Changing a minibinder against a bacterial methyltransferase domain

The target is a bacterial methyltransferase small domain-containing protein.

Target sequence: MAKLTKQQSKAHRDAVTLLEKNVLTLDEKMFVFENWQEGAEHDNGIAGAFFTPLDYANDFKLEVCGPKILDLCAGIGVLAFAWFHFRHHDTPPQITCFEVNPAYVAIGKKLLPEATWICADVFDVWRDLPCDFDTVISNPPFGRLMTDRKAPRYTGPEFELKIVDIAAHLGTFGAFILPQASTGFRYSGAQYYERTDSPKAAKFLADTGLQFEAGCGIDTTVLQDQWKQVNVITEIACIEFPDHAPALQPDPSPLPAATEQLSLFAAEEV

Starting binder: MSEAEKILESFKENLEEDLKDFIDMIDSFLESGALEHLEENGKLNANEADFIKARAKHLKRVFKFEVEGFIERLEKLI

All structures and changes in binding described here were computed, not measured.

The first mutant was R61L/E66D, both changes lying in the binder's third helix. Arg61 had formed a salt bridge with the target's Glu63, hydrogen-bonded to its backbone and rested against Cys65 and Phe173, while Glu66 had no steady partner. Here the pair sharply lowered predicted binding. No reliable bound structure emerged. Leucine cannot supply arginine's charge or hydrogen bonds, making it the likelier culprit, though neither change was tested alone.

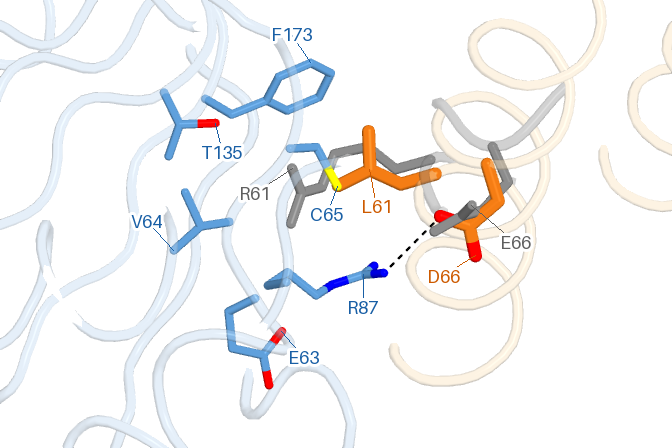
R61L/E66D near the target's Glu63, Cys65, Arg87 and Phe173, with old side chains in gray, new ones in orange and target residues in blue. In every panel, a dashed line is a polar contact in that particular model; the discussion ignores those that don't recur across predictions.

In N47W/E72V, the binder's Asn47 had lain against the target's Tyr193 and Glu194 and hydrogen-bonded to the backbone of Arg195, while Glu72 had hydrogen-bonded to the target's Thr91. This variant's predicted grip was looser than before. Its placement was uncertain too. Tryptophan may have been too bulky for asparagine's spot, but valine could have contributed.

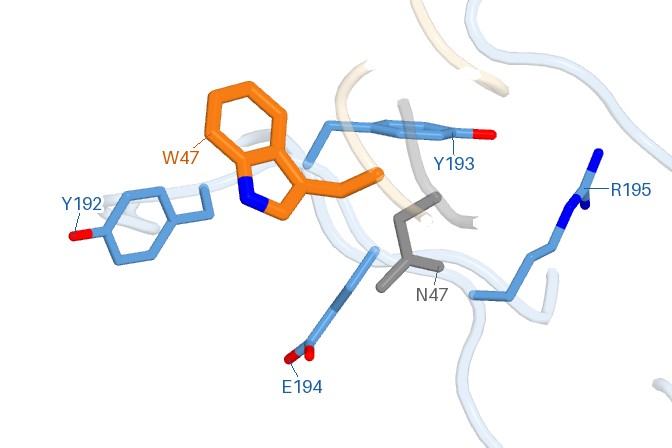
N47W beside the target's Tyr193, Glu194 and Arg195.

A54S changed a third-helix alanine that only grazed the target's Glu213, Ala214 and Gly215. As far as predicted binding went, it was highly beneficial, and it became the incumbent. The new serine hydrogen-bonded to the backbone of Gly215. Farther along, the binder's Phe65 traded the target's His89 for Asp134, and its Glu66 came near the like-charged Asp90. Glycine leaves its backbone accessible, and a small hydroxyl probably exploited that without crowding.

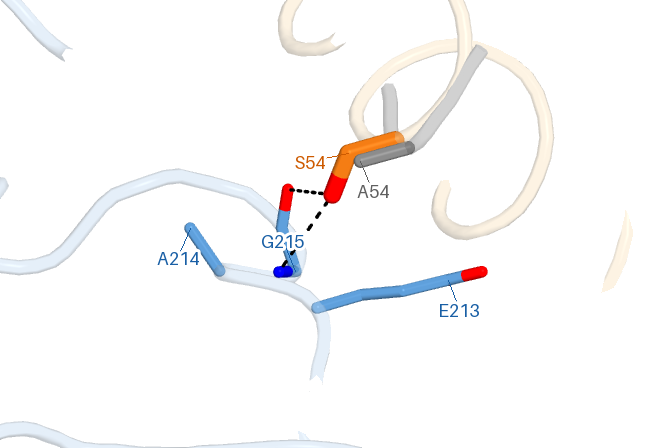
A54S beside the target's Glu213, Ala214 and Gly215.

K57R replaced a binder lysine that formed a salt bridge with the target's Glu213. The binder bearing it was predicted to stick about as well as the incumbent, and it was not kept. Arginine preserved the bridge, suggesting that either positive side chain could serve. The binder's Ser54 gained contact with Glu213, while its Arg61 lost the backbone hydrogen bond to Glu63.

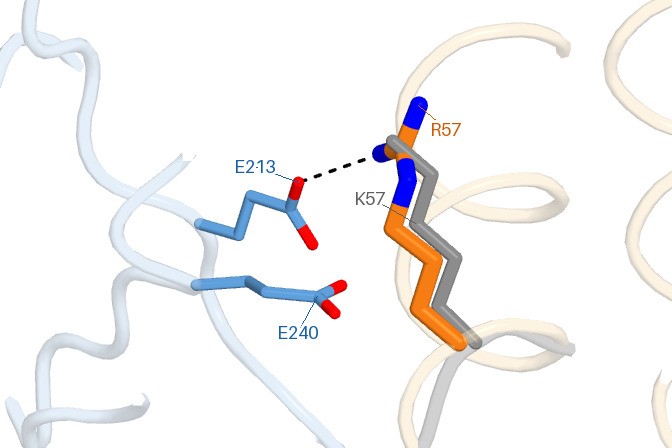
K57R with the target's Glu213 and Glu240.

R55P changed a third-helix arginine that lay against the target's Cys216 and hydrogen-bonded to its backbone. Here the change greatly lowered computed binding. Proline merely brushed the target's Gly215. It lacks arginine's reach and cannot donate a helical backbone hydrogen bond, so it may also have distorted the binding helix.

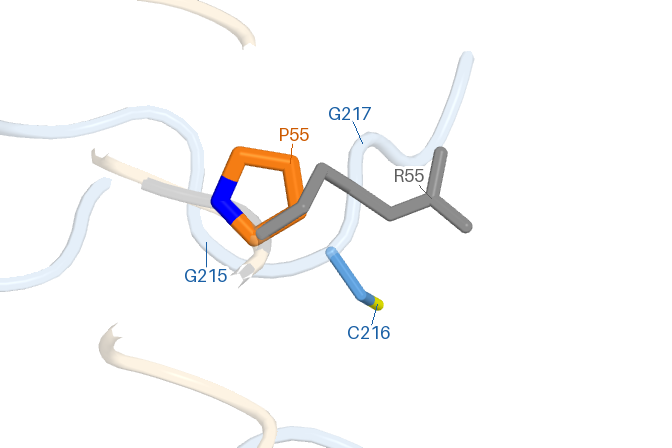
R55P beside the target's Gly215, Cys216 and Gly217.

N47F/K57I altered the binder's contacts with the target's Tyr193, Glu194 and Arg195, along with its salt bridge to Glu213. The variant's modelled grip was far looser than before. It could not be placed reliably on the target. Both changes put hydrophobic groups where polar ones had found partners, and either could have been responsible.

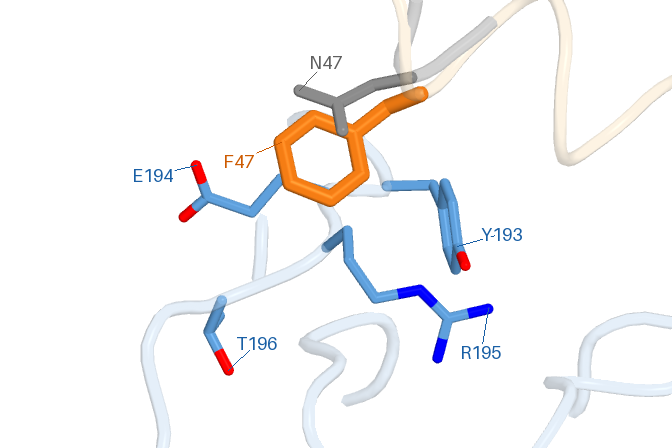
N47F, laid onto the earlier design's pose, near the target's Tyr193, Glu194 and Arg195.

V62H replaced a binder valine that made only glancing contact with the target's Leu62, Cys65 and Arg87. For predicted binding, it was neutral, and the incumbent stayed. Histidine hydrogen-bonded to the backbone of Leu62 and settled against Glu63 and Cys65. However, the binder's Arg55 and Arg61 both lost their hydrogen bonds to the target backbone, so gains and losses may have cancelled.

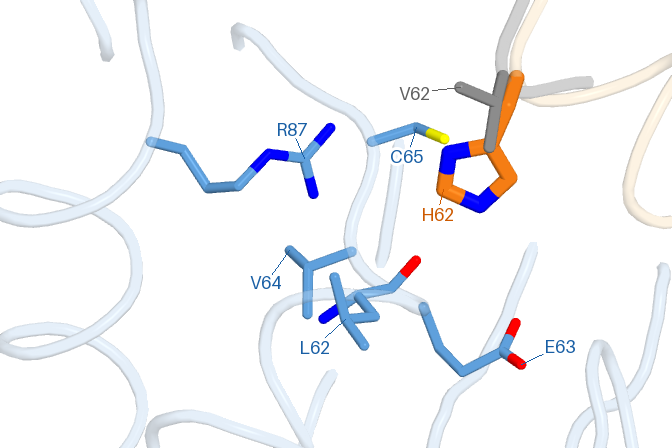
V62H among the target's Leu62, Glu63, Cys65 and Arg87.

F51M/V62H combined that histidine with a change at the binder's Phe51, which had nestled against the target's Tyr187, Tyr193, Ala214 and Gly217. This binder was expected to stick about as well as the incumbent, and was set aside. Methionine kept all but Gly217, and histidine repeated its earlier contacts. The binder's His58 lost touch with Gly215, and its Arg61 lost the backbone hydrogen bond. A long, flexible hydrophobic side chain apparently could stand in for the ring.

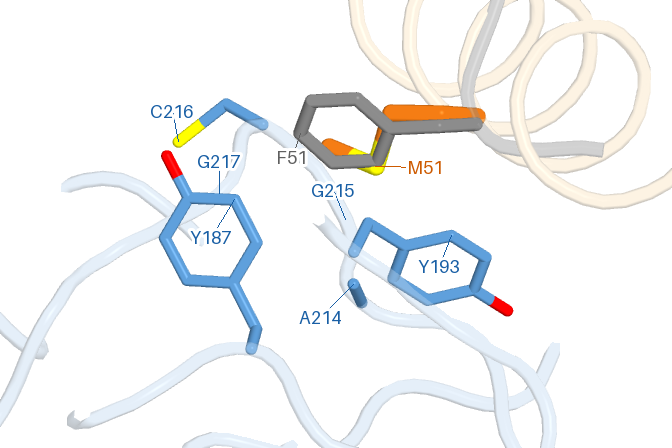
F51M with the target's Tyr187, Tyr193, Ala214 and Gly217.

R55K/F65I changed the binder arginine on the target's Cys216 and the phenylalanine covering the target's Cys65, Gly66 and Asp134. Here the changes lowered predicted binding by a wide margin. Lysine only skimmed Gly215 and Cys216, isoleucine retained just Cys65, and the binder's Glu72 lost its hydrogen bond to Thr91. Keeping a positive charge and a hydrophobic group was not enough, perhaps because the larger, flatter originals fitted better. The blame could not be divided.

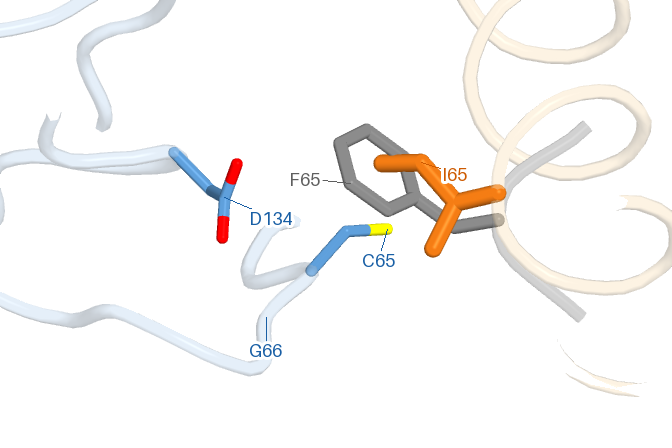
F65I near the target's Cys65, Gly66 and Asp134.

F51V/R73L replaced the binder's ring beside the target's Tyr187 and Tyr193, and an arginine that formed a salt bridge with the target's Asp90. The variant's computed grip was looser than before. Valine reached only Tyr193, leucine hardly met Asp90, and the binder's Arg55 and Arg61 lost their bonds to the target backbone. An underfilled hydrophobic patch and a missing charge pair were both plausible causes.

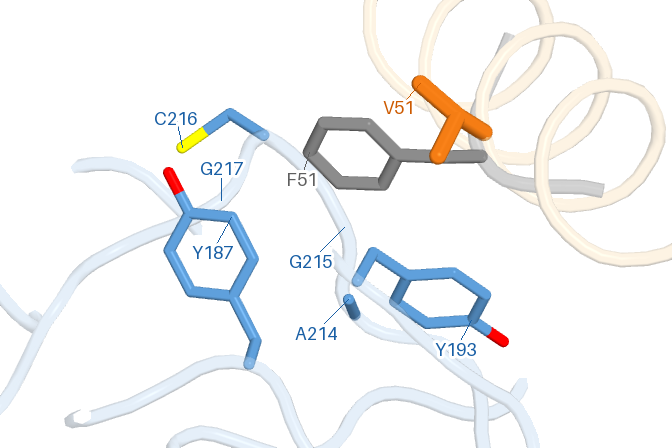
F51V with the target's Tyr187, Tyr193, Ala214 and Gly217.

F51M alone changed the same binder ring, which lay on the target's two tyrosines, Ala214 and Gly217. As far as modelled binding went, it was neutral, and it was not adopted. Methionine again held the tyrosines and Ala214, unlike valine, suggesting that reach mattered more than aromaticity. The binder's Arg61 backbone bond and Phe65 contact with Asp134 disappeared, but so did the potentially repulsive approach of its Glu66 to Asp90.

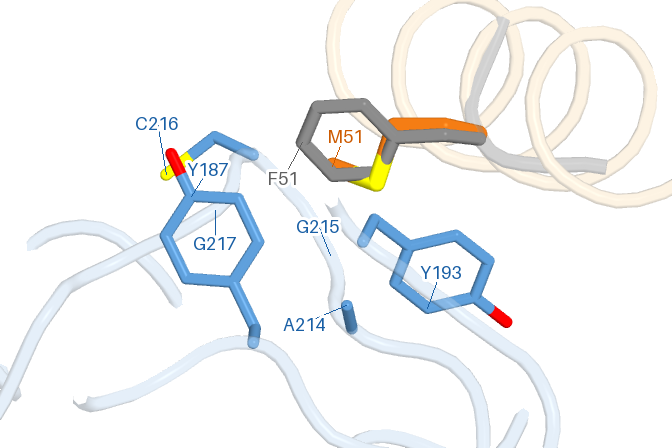
F51M beside the target's Tyr187, Tyr193, Ala214 and Gly217.

In K60R/E72A, both in the binder's third helix, Lys60 had no steady target contact and Glu72 had hydrogen-bonded to the target's Thr91. The binder bearing both was predicted to stick better than the incumbent and replaced it, carrying A54S along. Arg60 formed a salt bridge with the target's Glu240, while Ala72 scarcely reached Thr91. The new bridge may have outweighed the lost hydrogen bond, though shedding a negative charge near the target's Asp90 could also have helped.

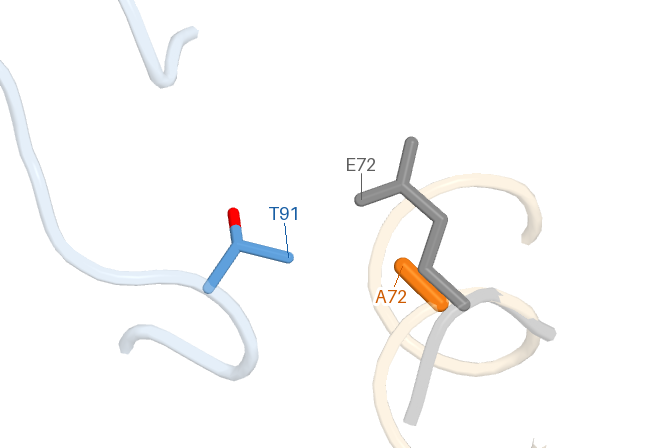
E72A beside the target's Thr91.

N47S/R55T shortened the binder's asparagine beside the target's Tyr193, Glu194 and Arg195, and its arginine on the target's Cys216. Here the pair steeply lowered predicted binding. Serine kept the asparagine's contacts, but threonine left Cys216 and only grazed Gly215, and the binder's Phe65 lost Asp134. That pointed toward position 55 without isolating it. Every replacement there had given up close packing on Cys216, which may have mattered more than the hydrogen bond that V62H lost without apparent cost.

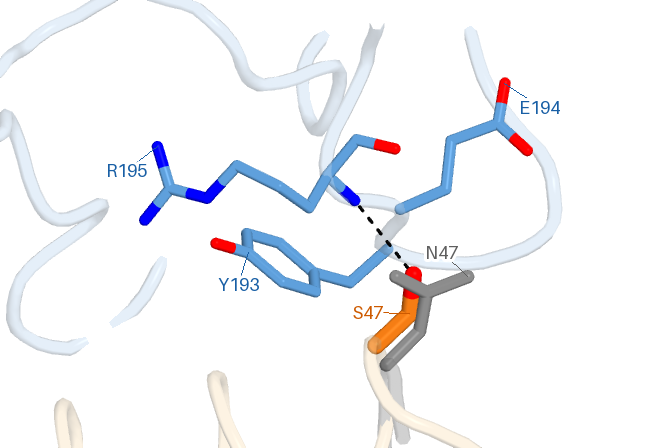
N47S beside the target's Tyr193, Glu194 and Arg195.

N45T/V62H changed a binder loop asparagine with no steady target contact and the valine that now just brushed the target's Cys65. This variant's predicted grip was looser than before. Threonine found no partner, and histidine again engaged the target's Leu62, Glu63 and Cys65. The binder's Phe65 left Asp134 and its Glu66 left Asp90, but both shifts had also accompanied the neutral F51M. The contacts did not explain the decline.

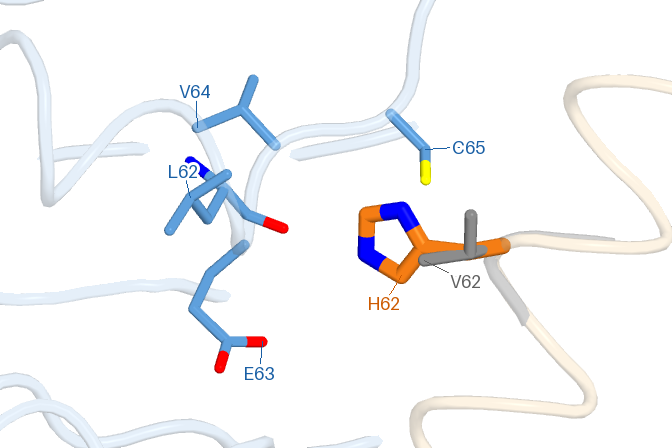
V62H with the target's Leu62, Glu63 and Cys65.

N47D/F51M changed the binder asparagine on the target's Tyr193, Glu194 and Arg195, and the neighboring ring on Tyr187, Tyr193, Ala214 and Gly217. For computed binding, the pair was neutral, leaving the incumbent in place. Aspartate preserved the asparagine's contacts despite sitting near the like-charged Glu194, and methionine again missed only Gly217. Aspartate's similar shape probably made it tolerable.

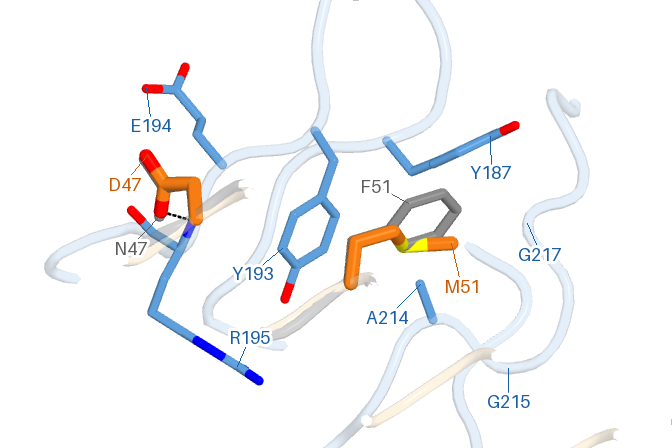
N47D/F51M among the target's Tyr187, Tyr193, Glu194, Arg195 and Ala214.

The best design overall was A54S/K60R/E72A, with a confidently modelled interface and far better predicted binding than the starting binder.

Final binder: MSEAEKILESFKENLEEDLKDFIDMIDSFLESGALEHLEENGKLNANEADFIKSRAKHLRRVFKFEVEGFIARLEKLI

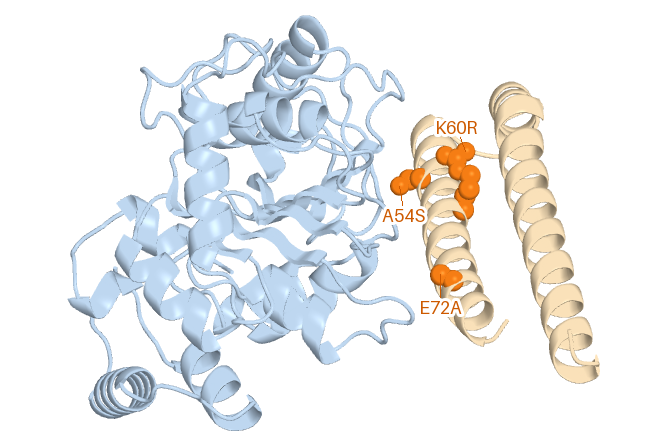
The final complex, with the target in pale blue, the binder in pale orange and side chains that differ from the start as orange spheres.

Against this target, the predictions favored an interface carried by the binder's third helix. The clearest preferences were serine at binder position 54, bonding to the target's Gly215 backbone, and arginine at 55, lying on Cys216. Position 51 suited phenylalanine or methionine against the target's tyrosines. On evidence from paired changes, 47 suited asparagine or aspartate, and 65 a broad ring over the target's Cys65 and Gly66.

The favored design also met the target's acids with positive side chains: lysine or arginine at 57 for Glu213, Arg60 for Glu240, Arg61 for Glu63 and Arg73 for Asp90. The binder's Asp50 bound the target's Tyr193 and Arg195, and its His58 bound Glu63, though neither was varied. Its Glu66 paired with Arg87, while position 72 did not need its bond to Thr91.

The predictions argued against replacing Arg55, especially with proline. More tentatively, they disfavored large aromatics at 47, smaller branched side chains at 51 and 65, and hydrophobic replacements for the salt bridges at 57, 61 and 73. Histidine at 62 added contacts but no predicted benefit.